A lone phenylalanine sits on a helix of the target, PurS, a phosphoribosylformylglycinamidine synthase subunit from Bdellovibrionota, just ahead of a loop that forms much of the binding site. The binder is an antibody Fv, numbered sequentially along each chain. All structures here are modeled, so read every effect on binding as a prediction, not a measurement.

Target: MKVGVRVMPKKDVLDSQGRAVEKTLKHHGKQLLGCRVGKFIELEIDAKDKEEALRKAQEITEFVLYNPLIESYELELQE

Starting binder: VH: QVQLVQSGAEVKKPGASVKVSCKAFGYTFTDHAMHWVRQAPGQGLEWVGWISPDGVHTNYAQKFQGRVTMTRDTSISTAYMELSRLRSDDTAVYYCARADGNLQKLDIWGQGTMVTVSS VL: DIQMTQSPSSVSASVGDRVTIACRASESISKHLNWYQQRPGKAPQLLIYAASILQSGVPSRFSGSGSGTDFTLTINSLQPEDFATYYCQQYSKVKVTFGGGTKLEIK

Co-folded model of the target and the binder:
């Protein structure tokens, strides 16, 4: 089963990559209200059902896939 | 040999500022964050704050907001903590400690810098 | 901020004893918890990270367990060098906090 891990900067944390992208777009005349840049990690997990897949994905994510000081994540079952 | 070497002891008067340095050896400085932790005499460990590996992010404990600034100079592999408007209850040993990227384990600590604030 | 409560604040034990030290978080911190040892006059040293993983070079008599809010550090068969102060540390939110410490003294 595939589980996606969407990792985003926390709302209160400076997102320098998102600010850099936003600045470039505005410099080229593109209007937008804001830009946030994160990462998406696709996990392929051997699991018997959806609950087990999400539980295993959560364990892996909580271990090493994000920095809890500056990031948050959401899990998405892909298939 | 992986190590962190801190600047020497400081004696300050109330209202002054102190800047403690922490020089890194034996590892790629820019791959690791730096935390600062203090310990008043006879007391426990107190987190002061941290700076991200690239120096873009800092977070400070609430009691130090507005009084502490953490910086790093990658050209000399050195991190700094500056604490202003010193009070007598800022008297403590100040440690730097490095962390991995996503695991905030403090695996290498400096020797500590005693900062004494007295009238 | 997440508060970390360690218990007991001190414990007396003999060489060869088994000691368990507890750390409780004010809200769930998953497994985002580390344990440190501090000998008198020395900087702290990392023992356990991610609640249960032993740092390289740390003797196997040390172990950690727990998830969520309740965590333990266990020392099996105490040695003379284990008499020190132990701290837990969480890193689950934007600000790090330490427990108040547990002083382990020789009986």
């Amino acid at each position: 089963m595939k589980v996606g891990v969407r990792v985003m900067p926390k709302k209160d944390v400076l997102d320098s990559q998102g600010r850099a992208v936003e600045k470039t777009l505005k410099h080229h005349g593109k209007q937008l209200l804001g830009c946030r840049v994160g990462k998406f990690i696709e996990l392929e997990i051997d699991a018997k059902d959806k609950e087990e897949a999400l539980r295993k994905a959560q364990e892996i994510t909580e271990f090493v896939l994000y920095n809890p000081l500056i990031e948050s994540y959401e899990l998405e079952l892909q298939e | 040999q992986v190590q962190l070497v801190q600047s020497g002891a400081e004696v300050k008067k109330p209202g002054a500022s102190v800047k403690v340095s922490c020089k890194a050896f034996g590892y790629t400085f820019t791959d690791h964050a730096m935390h600062w932790v203090r310990q008043a005499p006879g007391q426990g460990l107190e987190w002061v704050g941290w700076i991200s590996p690239d120096g873009v992010h800092t977070n400070y404990a609430q009691k130090f907001q507005g009084r502490v600034t953490m910086t790093r100079d990658t050209s000399i592999s050195t991190a700094y903590m500056e604490l202003s408007r010193l009070r007598s209850d800022d008297t403590a040993v100040y440690y730097c400690a490095r962390a991995d990227g996503n695991l905030q384990k403090l695996d290498i600590w400096g020797q500590g810098t005693m900062v004494t604030v007295s009238s | 901020d997440i508060q970390m409560t360690q218990s007991p604040s001190s414990v007396s034990a003999s060489v060869g004893d088994r000691v368990t030290i507890a750390c409780r978080a004010s809200e769930s911190i998953s497994k985002h918890l580390n344990w440190y040892q501090q000998r008198p006059g020395k900087a702290p040293q990392l023992l356990i990270y991610a609640a249960s993983i032993l740092q390289s070079g740390v003797p196997s008599r040390f172990s950690g367990s727990g998830s969520g809010t309740d965590f333990t550090l266990t020392i099996n068969s105490l040695q003379p060098e284990d008499f020190a102060t132990y701290y837990c540390q969480q890193y689950s939110k934007v600000k790090v906090t330490f427990g108040g410490g547990t002083k382990l003294e020789i009986k």

Each step is compared with the parent sequence, the best design so far, and its swaps carry forward only if they improve on it.

Should I prioritize heavy Asn102 to Asp with light Ser92 to Arg?

Result: No; predicted binding falls. Neither this variant nor the start docks convincingly, so contacts cannot explain the difference.

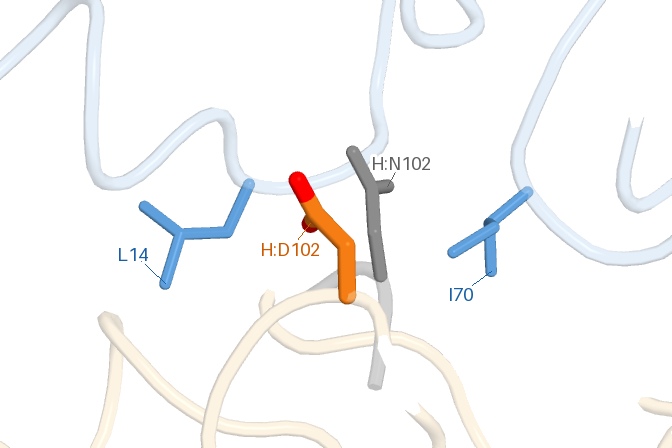
Heavy Asn102 to Asp near target Leu14 and Ile70, with the old binder overlaid on the new pose, the old side chain gray, the new orange and target residues blue. Each close-up shows one of several predicted models, with close polar atoms joined by dashes; some don't hold up in repeat predictions, and the text doesn't count them.

What does heavy His57 to Asn with light Ser92 to His do to binding?

Result: It strengthens predicted binding, and both swaps stay. A defined pose emerges, in which heavy Asn57 rests against target Val13 and Leu14 and hydrogen-bonds to the Leu14 backbone. Light His92 grazes target Pro68. A compact amide plausibly suits exposed backbone, though either swap could be responsible.

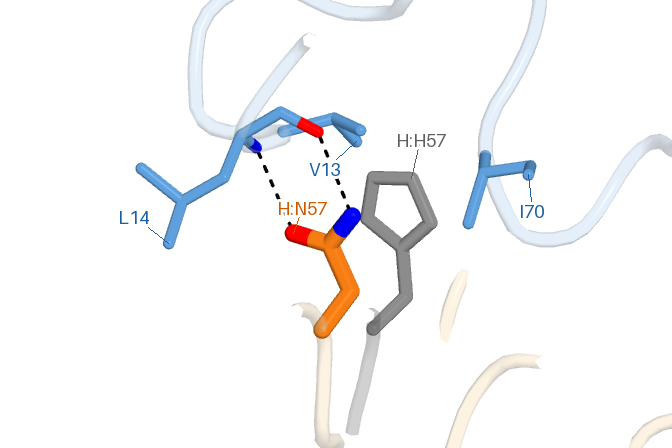
Heavy His57 to Asn beside target Val13, Leu14 and Ile70.

Is binding lower or higher after heavy Gln104 to Tyr and light Lys93 to Leu?

Result: Much lower, by prediction, with no reliable pose. Heavy Gln104 hydrogen-bonds to target Asn67 and lies against Leu69, where a rigid ring may not fit. Light Lys93 only skims target Lys10, Pro68 and Leu69, but its loss may contribute.

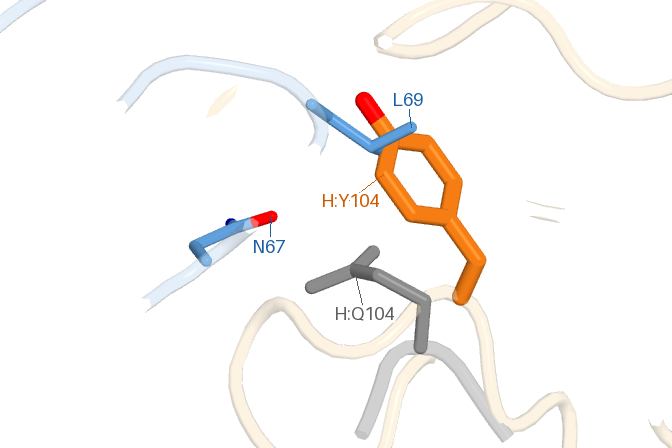
Heavy Gln104 to Tyr, overlaid on the parent pose, with target Asn67 and Leu69.

Should I prioritize heavy His35 to Glu with heavy Asn57 to Ile?

Result: No; modeled binding falls sharply, and docking becomes uncertain. Isoleucine's side chain cannot hydrogen-bond to the target Leu14 backbone, while glutamate would put charge where histidine brushes hydrophobic target Leu69. Either could be costly.

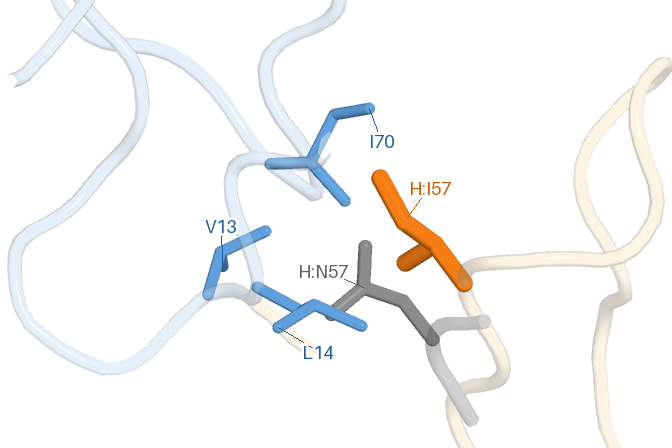
Heavy Asn57 to Ile beside target Val13, Leu14 and Ile70.

What does heavy Asn102 to Tyr with light Lys93 to Thr do to binding?

Result: It greatly weakens predicted binding, leaving no trustworthy pose. Heavy Asn102 hydrogen-bonds to the backbone of target Val64 and nestles against Tyr66 and Asn67. Tyrosine may be too bulky there, although its effect is inseparable from losing the faint contacts of light Lys93.

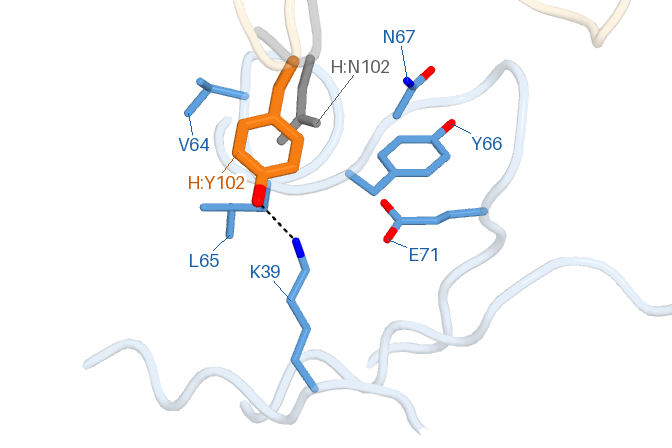
Heavy Asn102 to Tyr among target Val64, Tyr66 and Asn67.

Is binding lower or higher after light Tyr91 to Ile and light Val94 to Glu?

Result: Far lower in the model, which cannot place the binder reliably. Light Tyr91 lies against target Pro68, and light Val94 grazes target Lys10, Pro68 and Leu69. Removing a ring and adding charge may both be unwelcome on this largely nonpolar patch.

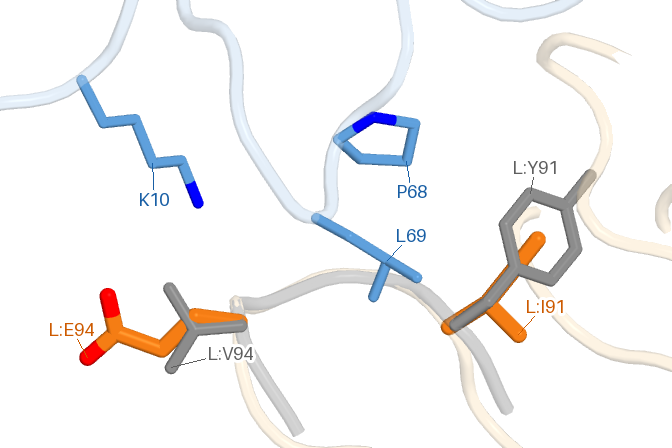
Light Val94 to Glu and Tyr91 to Ile near target Lys10, Pro68 and Leu69.

Should I prioritize heavy Gln104 to Leu with light Lys93 to Gly?

Result: No; expected binding drops steeply, and the pose is unresolved. Leucine lacks the amide that bonds to target Asn67, while glycine gives up lysine's glancing contacts and may loosen its loop. The two effects cannot be separated.

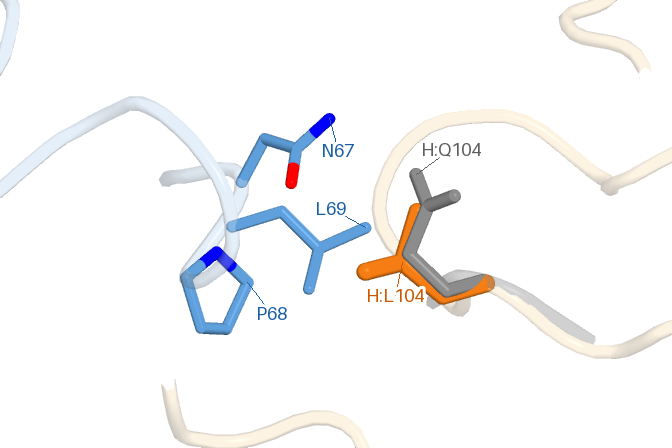
Heavy Gln104 to Leu beside target Asn67, Pro68 and Leu69.

What does heavy Asn102 to Asp alone do to binding?

Result: It weakens predicted binding and leaves the docking in doubt. Aspartate has nearly asparagine's shape, but its charged side chain cannot donate a hydrogen bond to the backbone carbonyl of target Val64. This suggests that the amide itself matters.

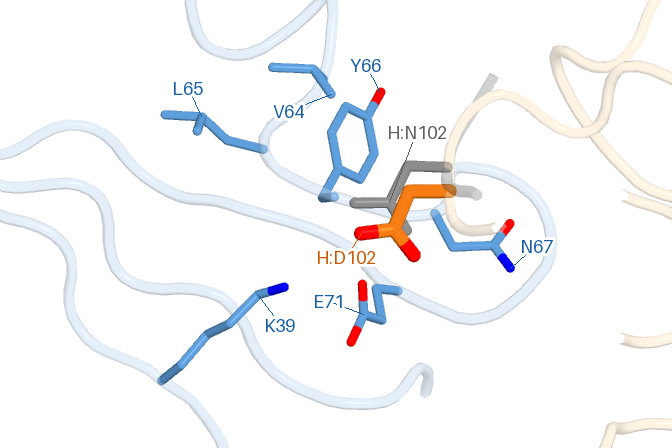
Heavy Asn102 to Asp among target Val64, Tyr66 and Asn67.

Is binding lower or higher after light His32 to Ile and light Tyr91 to Phe?

Result: Much lower, as computed, with no settled pose. Light His32 hydrogen-bonds to both side chain and backbone of target Glu62 and leans on Tyr66 and Pro68. Isoleucine cannot make those bonds, whereas phenylalanine keeps a ring for target Pro68. Losing histidine is the likelier cause, though it is not tested alone.

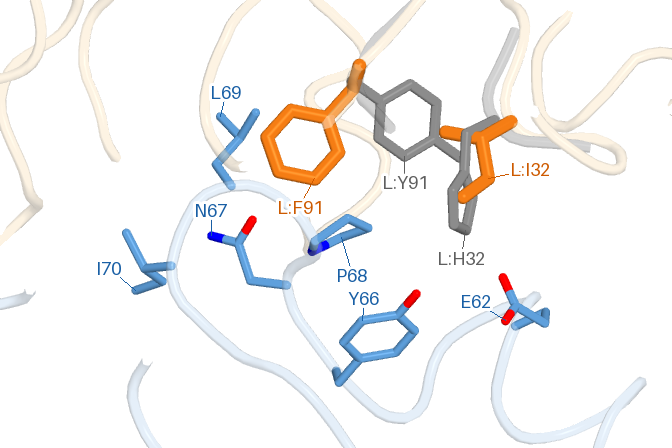
Light His32 to Ile and Tyr91 to Phe, overlaid on the parent pose, with target Glu62, Tyr66 and Pro68.

Should I prioritize heavy Trp50 to Ile?

Result: No; predicted binding falls a long way, and no dependable pose remains. Heavy Trp50 covers target Leu69 and Ile70. Isoleucine is also hydrophobic, so the broad ring's size and shape probably count.

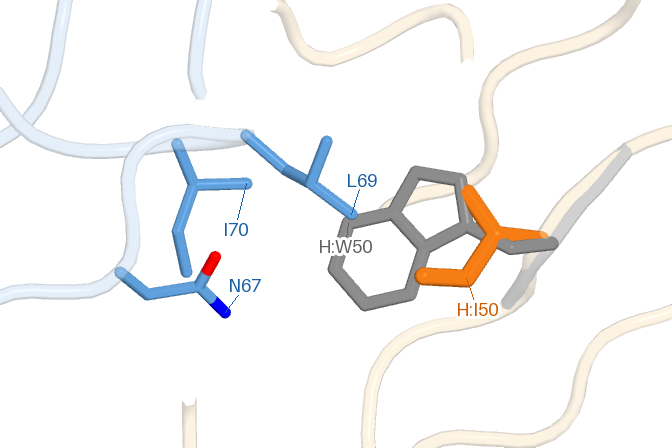
Heavy Trp50 to Ile, overlaid on the parent pose, with target Asn67, Leu69 and Ile70.

What does heavy His35 to Ile with light His92 to Val do to binding?

Result: It severely weakens modeled binding and makes the placement uncertain. Heavy His35 merely brushes target Leu69, as light His92 does target Pro68, so the contacts do not explain so large a loss.

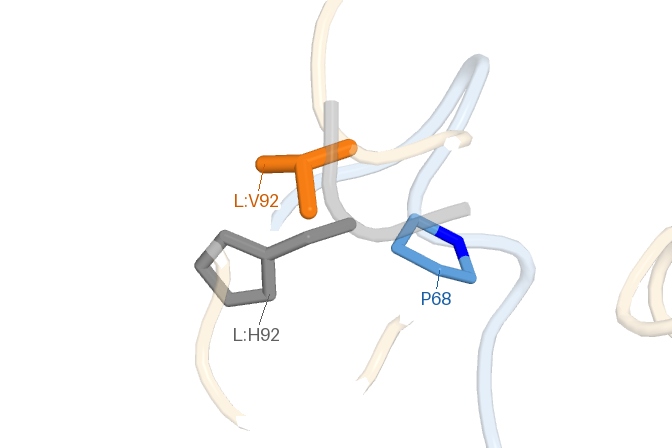
Light His92 to Val beside target Pro68.

Is binding lower or higher after light Ile53 to Tyr and light Lys95 to Pro?

Result: Higher, by prediction, and both join the parent sequence. Tyrosine meets target Phe63, as isoleucine does. Neither residue at light position 95 has a lasting target contact, but neighboring light Val94 now settles against target Leu69. Proline may shape the loop favorably, though neither swap is isolated.

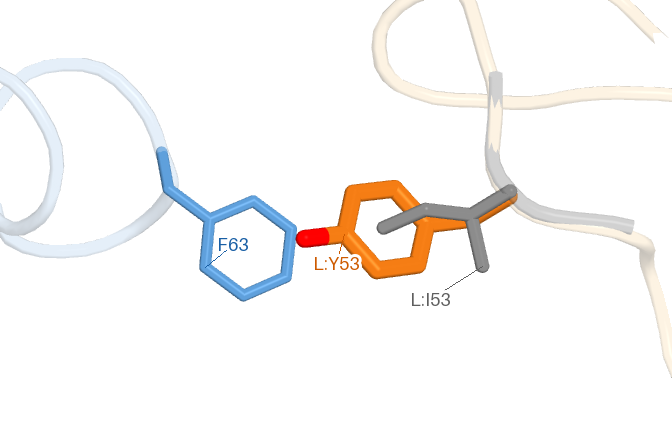
Light Ile53 to Tyr beside target Phe63.

Should I prioritize heavy Asp54 to Lys with heavy Asn102 to Phe?

Result: No; computed binding falls. In the parent sequence, heavy Asn102 bonds to the backbones of target Val64 and Asn67, while phenylalanine only grazes Val64, again suggesting a need for the amide. Lysine also loses aspartate's faint contact with target Ser16.

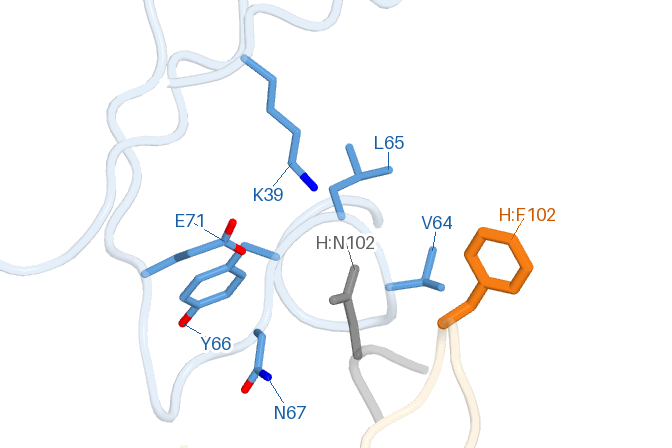
Heavy Asn102 to Phe among target Val64, Tyr66 and Asn67.

What does heavy Leu103 to Pro with light His92 to Lys do to binding?

Result: It sharply weakens predicted binding. Leucine sits against target Phe63, which proline scarcely reaches. Lysine keeps histidine's tenuous contacts with target Pro68 and Leu69 and adds similar ones with Glu62 and Tyr66. Elsewhere, heavy Gln104 stops packing against target Leu69, and light His32 loses its bond to the target Glu62 backbone. New packing, of heavy Asn102 on target Val64 and light His32 on target Glu62, apparently cannot compensate.

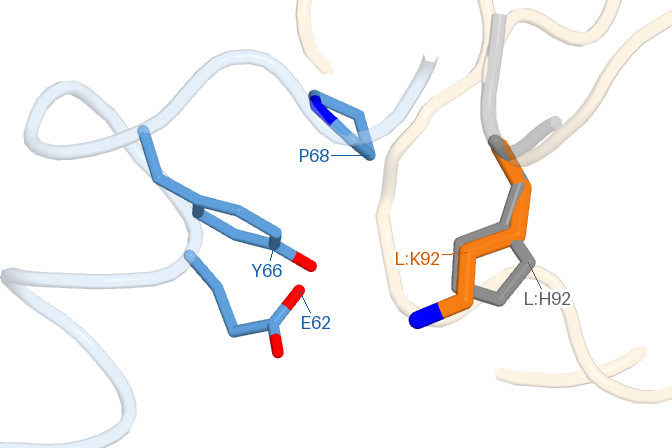
Light His92 to Lys near target Glu62, Tyr66 and Pro68.

Is binding lower or higher after light Tyr53 to Asn and light Val94 to Leu?

Result: Higher in the model, and both are kept. Asparagine still meets target Phe63 and leucine still meets target Leu69, so the contacts give no clear reason. The longer leucine may fit more snugly.

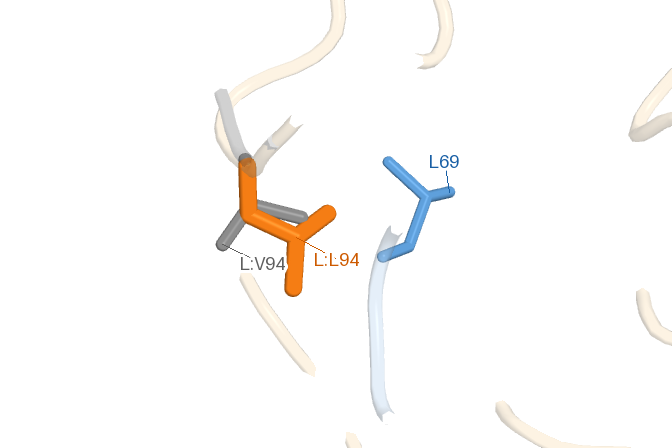
Light Val94 to Leu beside target Leu69.

Should I prioritize light Leu94 to Phe?

Result: Yes; predicted binding rises, and the swap stays. Phenylalanine retains the contact with target Leu69 and also reaches Ile70. The gain belongs to this single swap, probably because the ring covers more hydrophobic surface.

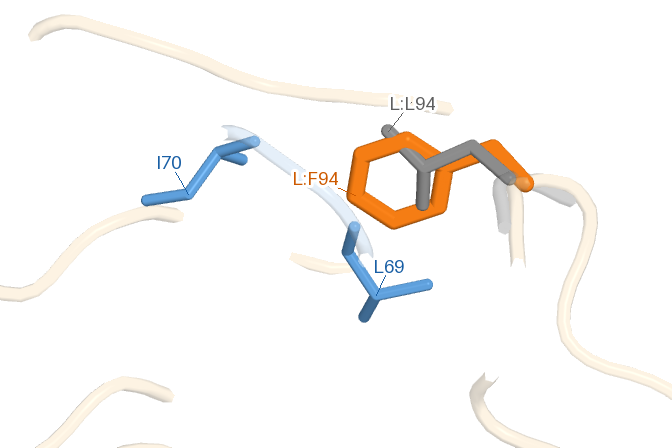
Light Leu94 to Phe beside target Leu69 and Ile70.

This last variant is the best overall, with a confidently modeled interface and predicted binding far above the start. It differs from the start by heavy Asn57 and light Asn53, His92, Phe94 and Pro95.

Final binder: VH: QVQLVQSGAEVKKPGASVKVSCKAFGYTFTDHAMHWVRQAPGQGLEWVGWISPDGVNTNYAQKFQGRVTMTRDTSISTAYMELSRLRSDDTAVYYCARADGNLQKLDIWGQGTMVTVSS VL: DIQMTQSPSSVSASVGDRVTIACRASESISKHLNWYQQRPGKAPQLLIYAASNLQSGVPSRFSGSGSGTDFTLTINSLQPEDFATYYCQQYHKFPVTFGGGTKLEIK

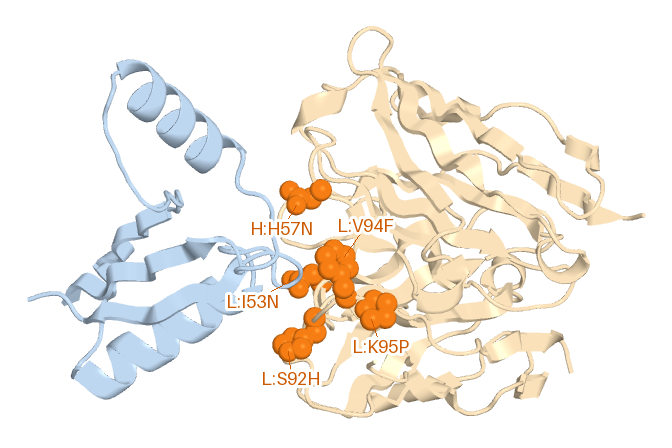
The final complex, with the target pale blue, the binder pale orange and side chains that differ from the start as orange spheres.

The predictions favor a binder that covers the target's hydrophobic loop with rings: light Tyr91 on target Pro68, light Phe94 on target Leu69 and Ile70, and heavy Trp50 on target Ile70. Target Phe63 takes nonpolar contacts from heavy Leu103 and light Ala50, while light position 53 appears to accept varied chemistry.

Around that patch, they favor polar side chains that reach the target's backbone: heavy Asn57 at target Leu14, heavy Asn102 at target Val64 and Asn67, and light His32 at target Glu62. Heavy Asp54 and light Ser30 add hydrogen bonds to target Ser16 and Glu62, respectively, and heavy Gln104 lies along target Asn67 and Leu69.

The clearest swaps to avoid are heavy Trp50 to Ile and heavy Asn102 to Asp. Paired swaps also argue, less directly, against replacing the interface amides and histidines with hydrophobic or aromatic residues, putting glutamate near target Leu69, or placing proline at heavy position 103.